# Substitutions in a minibinder designed against PilT

The target was twitching motility protein PilT from Eubacteriales, possibly a single domain of it.

Target sequence: MVNLLAGPKGSGKTQKMMELANEQVKACKGNLVFLKNSHRDTRGVGFDIRVVCMDDYPAINNADEYIGFLYGMYSSNLDLECVFIDGLMKHTGINLEDVPGFITRLKQLSAECGIDFYVSLSAEKDSLTGDAYEGCTFLN

Starting minibinder: GLEILRDEENDLAAEYDRENGRVYLALFEGDFPDGKFLPPIYAFRADNMEELEKFLKEKGVPPRKQRLARRFFRKVLASQ

In silico complex, binder last:
Amino acid sequence: MVNLLAGPKGSGKTQKMMELANEQVKACKGNLVFLKNSHRDTRGVGFDIRVVCMDDYPAINNADEYIGFLYGMYSSNLDLECVFIDGLMKHTGINLEDVPGFITRLKQLSAECGIDFYVSLSAEKDSLTGDAYEGCTFLN
Amino acid sequence: GLEILRDEENDLAAEYDRENGRVYLALFEGDFPDGKFLPPIYAFRADNMEELEKFLKEKGVPPRKQRLARRFFRKVLASQ
Repeated sequence: MVNLLAGPKGSGKTQKMMELANEQVKACKGNLVFLKNSHRDTRGVGFDIRVVCMDDYPAINNADEYIGFLYGMYSSNLDLECVFIDGLMKHTGINLEDVPGFITRLKQLSAECGIDFYVSLSAEKDSLTGDAYEGCTFLN
Repeated sequence: GLEILRDEENDLAAEYDRENGRVYLALFEGDFPDGKFLPPIYAFRADNMEELEKFLKEKGVPPRKQRLARRFFRKVLASQ
């Protein structure tokens, strides 16, 4: 399943994402990973949640490479069940125009690997229209 | 389905999405697979050798890893 949390910058999405991660870690039988851009703000994430900071992986610079990164994480850890992606649109080389294709690929990865994705998007919910978002759950 | 090919000795994996015809390649640095979760240091899509060579050059992948990636990717293409 792909779950989306949409809203403008400063709308509390990161805080909500952390709250959801702390709730979901109790339900996941496998591993839960929380992806962030930087190391600066890790407060609020529980002990059982693995945090990956994308700034530590400077070779990942576009949507296709980010998808490849997720596939690689699954390949190295088949117990990966839950992935939180915060700050996707702040990532180098990923813009609003890339989001529909990215979400479409997450739905495929979720279906094939059994991973639940939680993605925060700095965009108005009403602007996220089209086939890419069919079968997604909006959390707001 | 997704097919996964792994070269554990050389820290490489490929993920083939048969339904969409996409091949993803991941290069790791560290103990893969020692049972620990390791994110890849290089990851990308390449469906042929030309695309692989472009990526290896653009990202400045170290020469040894480039040789290993080319050898591994040839195996991936042959298994299709």

All structures and effects described here were computed, and none was measured.

1. P39->L + R45->F greatly reduced predicted binding, and the starting minibinder remained the working design. Binder loop residue P39 had rested against target V52, Y57, F69 and M73, while R45, on strand 4, lay near the like-charged target R105. The candidate could not be docked reliably. Losing the rigid proline may have disturbed the loop, but the two effects were not separated.

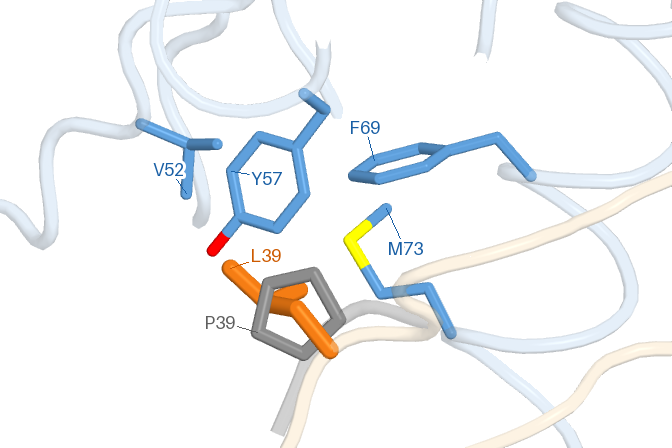
P39->L with target V52, Y57, F69 and M73; close-ups show the old side chain in gray, the new in orange and target residues in blue. Throughout, dashed lines are the polar contacts of just the one model drawn; the text follows the consensus of the predictions, so the two can differ.

2. E15->V + N20->S improved predicted binding and became the working design. On strand 2, valine kept the glutamate's packing against target Y71 but gave up its hydrogen bond to S75. Loop position 20 went from grazing target Q108 to grazing R105. Binder L2 gained target L109 and binder D17 bonded to Q108, although two backbone hydrogen bonds from the binder's loop were lost. An uncharged side chain may suit the aromatic surface of Y71.

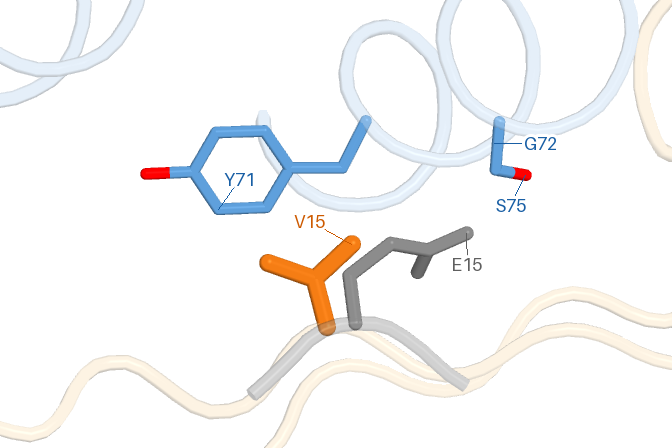
E15->V with target Y71, G72 and S75.

3. A26->R + P40->N was computed to be highly unfavorable and was dropped. A26, on strand 3, had only brushed target G68 and G72, and loop residue P40 had covered F69 and G72. No dependable complex emerged. A buried charge or the loss of proline packing could each have been responsible.

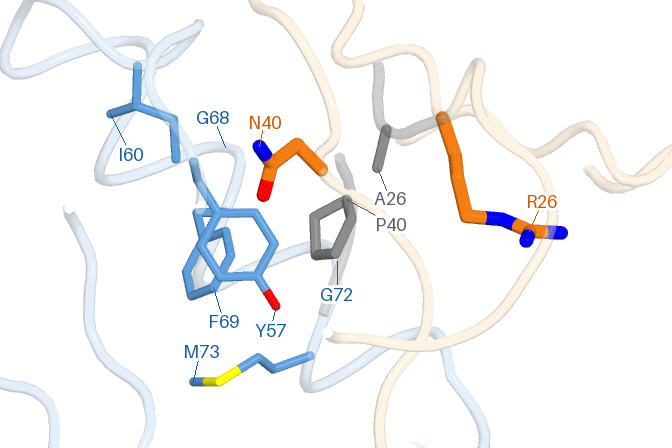
P40->N and A26->R with target Y57, I60, G68, F69, G72 and M73.

4. With L2->F + L38->M, predicted binding was reduced, so neither was kept. On strand 1, phenylalanine retained the leucine's contacts with target Y71, L109 and E112 but lost Q108, as did binder D17. Loop residue 38, previously just grazing target S76, made a backbone hydrogen bond to it. The ring may have fitted less well than an aliphatic side chain.

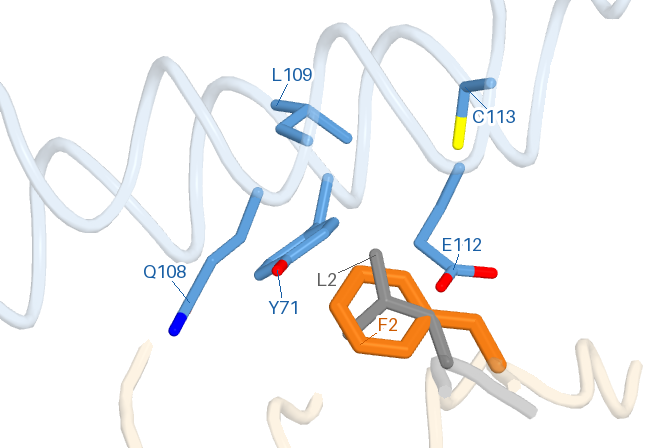
L2->F with target Y71, Q108, L109, E112 and C113.

5. G1->S + Y24->F + F28->L + F44->Y was predicted to be very harmful and was discarded. On strand 3, Y24 had packed against target I67, G68 and Y71, and F28 against G72 and S76. Binder G1 and F44 had only skimmed target E112 and E65, respectively. The binder's placement became uncertain, and no single substitution could be blamed.

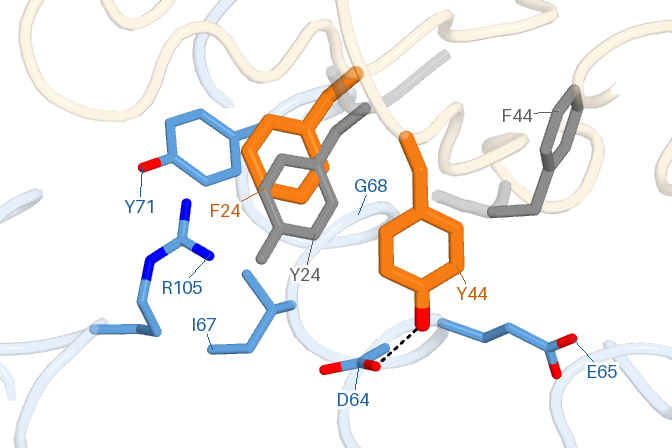
Y24->F and F44->Y with target D64, E65, I67, G68, Y71 and R105.

6. Y24->H + Y42->F sharply reduced predicted binding, leaving the working design in place. Histidine kept target G68 and Y71 and hydrogen-bonded to R105, but no longer reached I67. Binder D17 lost its salt bridge to R105. Position 42, on strand 4, packed against target A59 with either ring. The new hydrogen bond may have been a poor trade for the lost packing and charge pair.

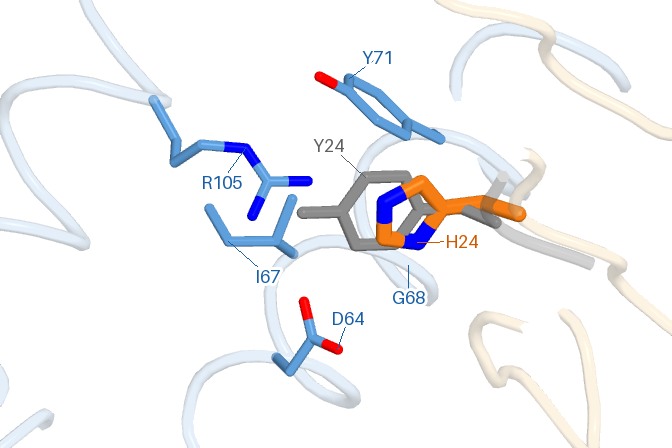
Y24->H with target D64, I67, G68, Y71 and R105.

7. A26->L + F37->V was computed to be favorable and was carried forward. Leucine packed onto target G68 and G72, which alanine had hardly reached; glycines leave room on a helix face for a partner's side chain. In the loop, F37 had by then only grazed target N77. Valine settled against V33, M73, N77 and L80 and restored a backbone hydrogen bond to R50. Both sites appeared better filled, so the credit could not be divided.

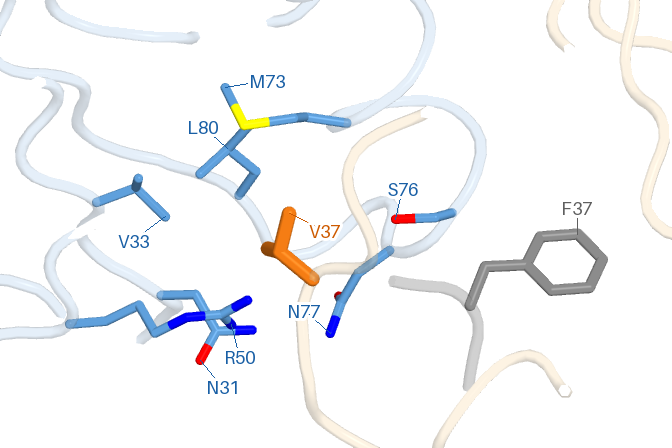
F37->V with target N31, V33, R50, M73, S76, N77 and L80, the old binder laid onto the new pose.

8. E19->L + L38->V left predicted binding essentially unchanged and was not adopted. Leucine removed a loop charge near the like-charged target E112 but scarcely touched that residue. Position 38 kept its hydrogen bond to target S76, which used the backbone and so probably depended little on the side chain.

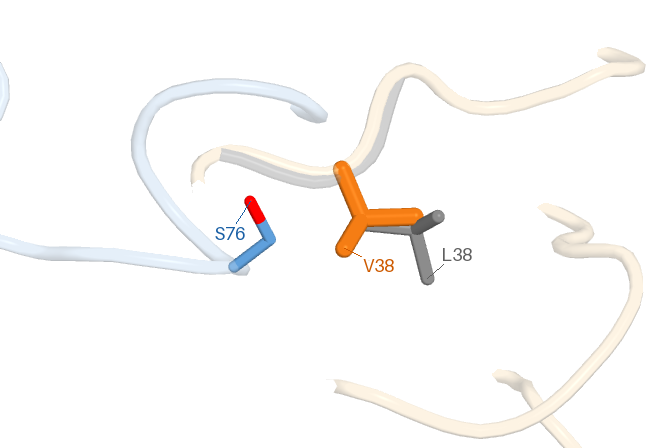
L38->V with target S76.

9. For F28->T + R45->K, the computed effect was strongly unfavorable, and the pair was set aside. F28 had covered target G72 and S76, and R45 by now formed a salt bridge with target D64. No trustworthy arrangement was found. Lysine preserved the charge, making the lost ring a plausible but unconfirmed cause.

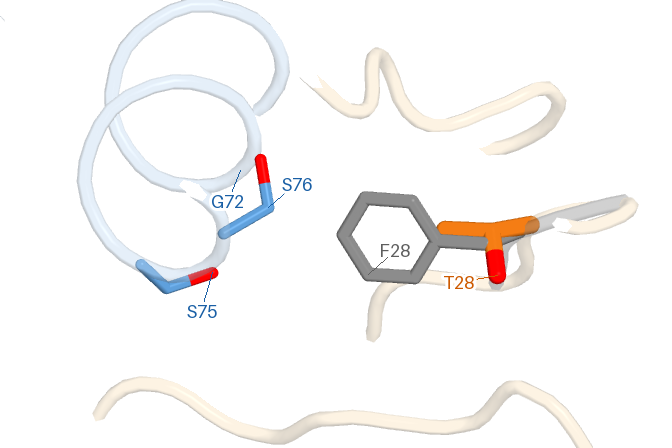
F28->T with target G72, S75 and S76.

10. P40->W + A43->V was predicted to be severely harmful and was not retained. P40 had lain against target F69 and G72, and A43, on strand 4, against G68. The candidate had no reliable binding position. Both replacements were larger and may have crowded this close approach to the target helix.

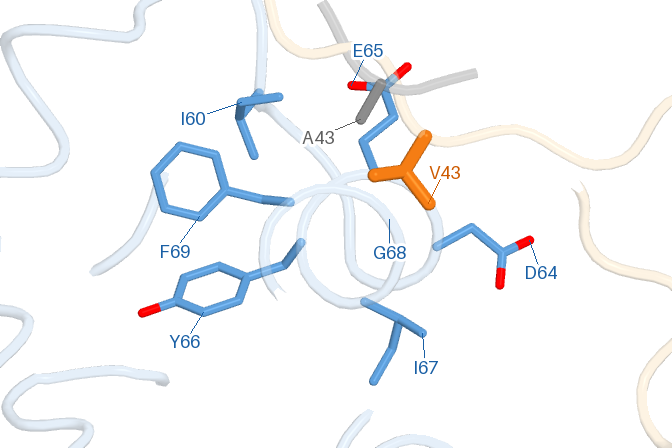
A43->V with target I60, D64, E65, Y66, I67, G68 and F69, the variant laid onto the earlier design's pose.

11. V15->I + F72->M was predicted to be harmless but brought no gain, and the working design stood. Isoleucine packed against target Y71 as valine had, suggesting that either branched side chain served. Binder position 72, in helix 2, had no consistent target contact before or after.

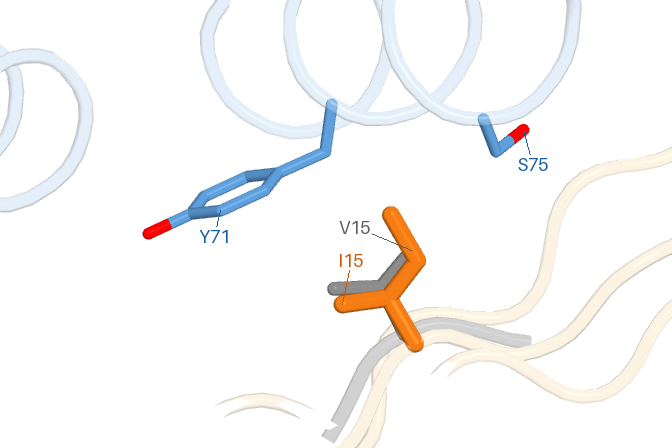
V15->I with target Y71 and S75.

12. D17->E + S20->R + V37->R + P40->D reduced predicted binding drastically and was dropped. D17, on strand 2, had hydrogen-bonded to target Y71 and paired with R105, which binder S20 only brushed. V37 and P40 had occupied largely nonpolar sites around target M73 and F69. The complex could not be modelled with confidence. Charges at those sites were probably costly, especially arginine near target R50.

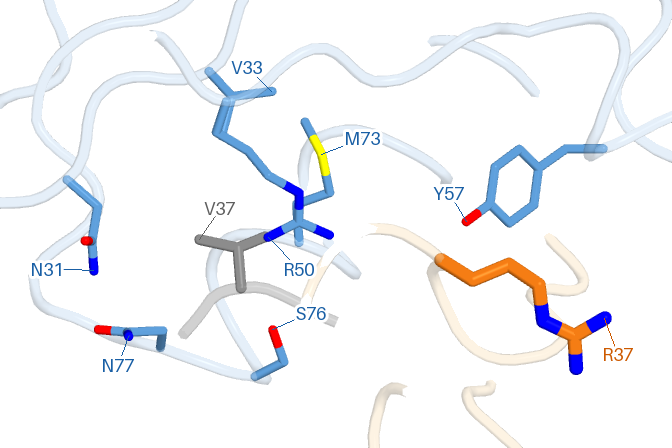
V37->R with target N31, V33, R50, Y57, M73, S76 and N77, the variant laid onto the earlier design's pose.

13. G35->L + R45->H was computed to be unfavorable and was not kept. The backbone of loop residue G35 had hydrogen-bonded to target N31 and N77, which leucine merely grazed. Histidine lost the salt bridge to target D64, and binder K36 lost its backbone bond to N77. Glycine may have permitted a loop shape that leucine could not adopt.

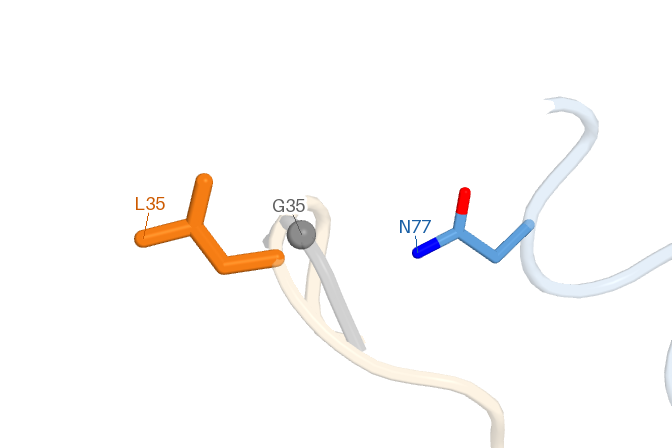
G35->L with target N77.

14. Predicted binding was about unchanged by L26->Q + K36->V, and the working design was retained. Glutamine packed against target Y71 and G72 instead of G68 and G72, suggesting that position 26 tolerated a polar side chain of similar size. Loop residue 36 kept its backbone hydrogen bond to target N77.

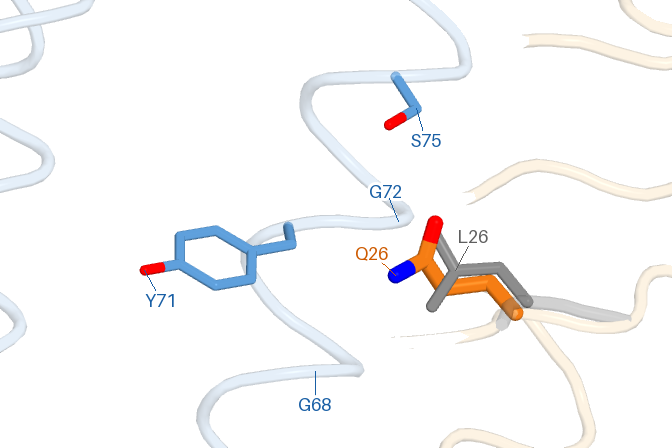
L26->Q with target G68, Y71, G72 and S75.

15. E19->L + D31->E was computed to be neutral and was not taken up. Leucine again replaced the repulsion from target E112 with only a glancing contact, and binder loop position 31 made no lasting contact with either side chain. Relieving that repulsion appeared to matter little.

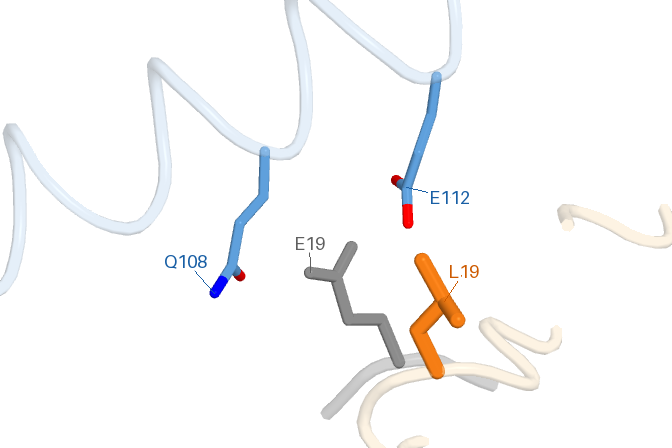
E19->L with target Q108 and E112.

16. L2->I + E19->L + L38->V + Y42->I was predicted to be helpful and became the working design. Isoleucine at position 2 kept target Y71 and Y74 and added E112. Binder L19 had no stable contact, V38 kept its backbone bond to target S76, and I42 drew back from target A59. Binder R45 lost its salt bridge to D64. Since the substitutions at 19 and 38 had been neutral together, one or both isoleucines probably contributed, though the contacts did not fully explain the gain.

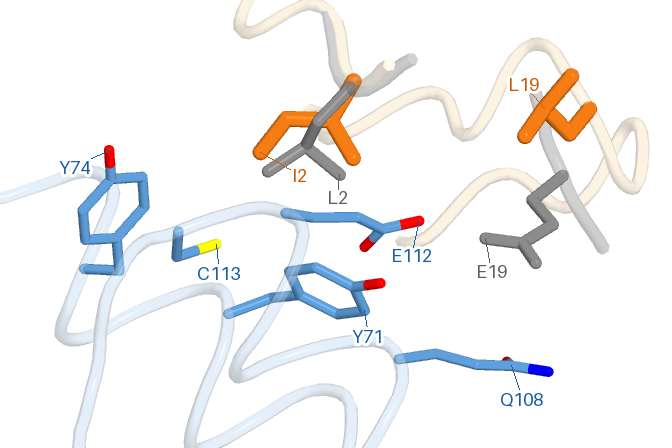
L2->I and E19->L with target Y71, Y74, Q108, E112 and C113.

17. L26->F + K36->R greatly reduced predicted binding and was discarded. Phenylalanine touched target G68, Y71 and G72, where leucine had by then packed only against G72. Binder K36 had skimmed target R50, S76 and N77; arginine made a backbone bond to N77 but brought its charge close to R50. Crowding by the ring or charge repulsion may have outweighed the extra contacts.

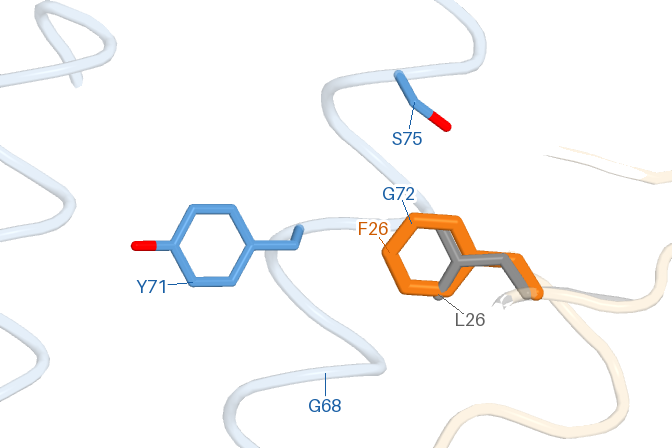
L26->F with target G68, Y71, G72 and S75.

18. P39->Y + A43->F was computed to be highly unfavorable and was not kept. Tyrosine lost all of the proline's packing against target V52, Y57, F69 and M73, and position 43 moved from target G68 to D64. The binder shifted, with F32 now lying against target F69 and M73. The original fit apparently could not accommodate the two rings together.

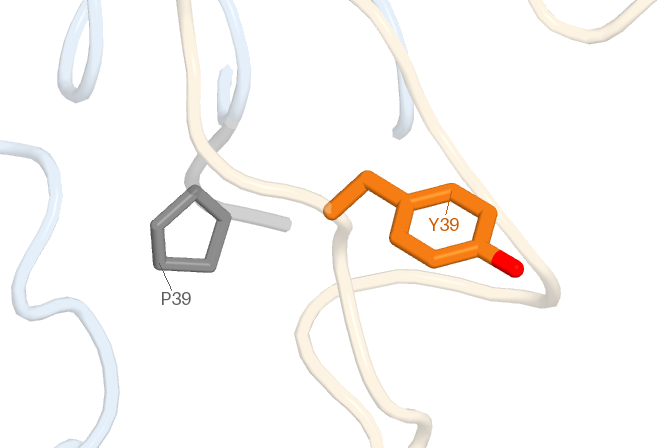
P39->Y with the old binder laid onto the new pose; no target residue is close enough to be drawn.

The best design overall was candidate 16, with a confidently modelled interface and predicted binding greatly improved over the start. It carried L2->I + E15->V + E19->L + N20->S + A26->L + F37->V + L38->V + Y42->I.

Final sequence: GIEILRDEENDLAAVYDRLSGRVYLLLFEGDFPDGKVVPPIIAFRADNMEELEKFLKEKGVPPRKQRLARRFFRKVLASQ

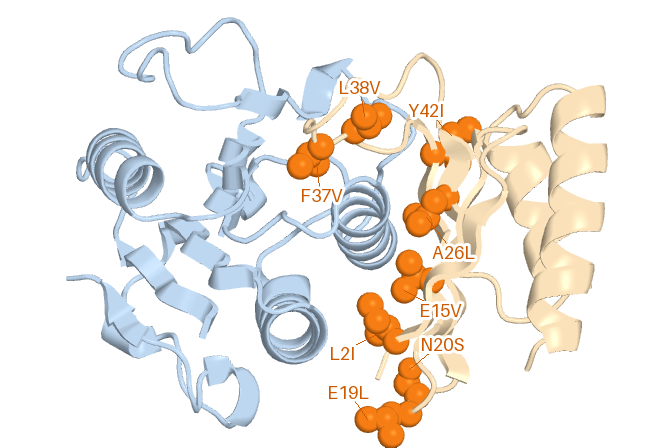
The final complex, with the target in pale blue, the binder in pale orange and side chains that differ from the start as orange spheres.

The predictions favored a close, mostly nonpolar fit along the target helix from D64 to S76. Branched aliphatic residues at binder positions 2, 4 and 15 covered target Y71, Y74 and S75. Binder Y24, L26, F28 and the small A43 lay over target G68 and G72, with glutamine also tolerated at 26. In the binder's loop, V37 filled the site around target V33, M73 and L80, while P39 and P40 covered F69 and its neighbors. Polar contacts edged this core: the backbones of binder G35, V37 and V38 bonded to target N77, R50 and S76, respectively, binder Y24 bonded to D64 and R105, and binder D17 and K59 paired with R105 and E65.

The predictions argued against replacing G35, either proline, Y24, F28 or R45, enlarging A43, placing rings at 2 or 26, and putting arginine at 26, 36 or 37. Each of these was tried only alongside other substitutions, so the individual cautions remained inferences.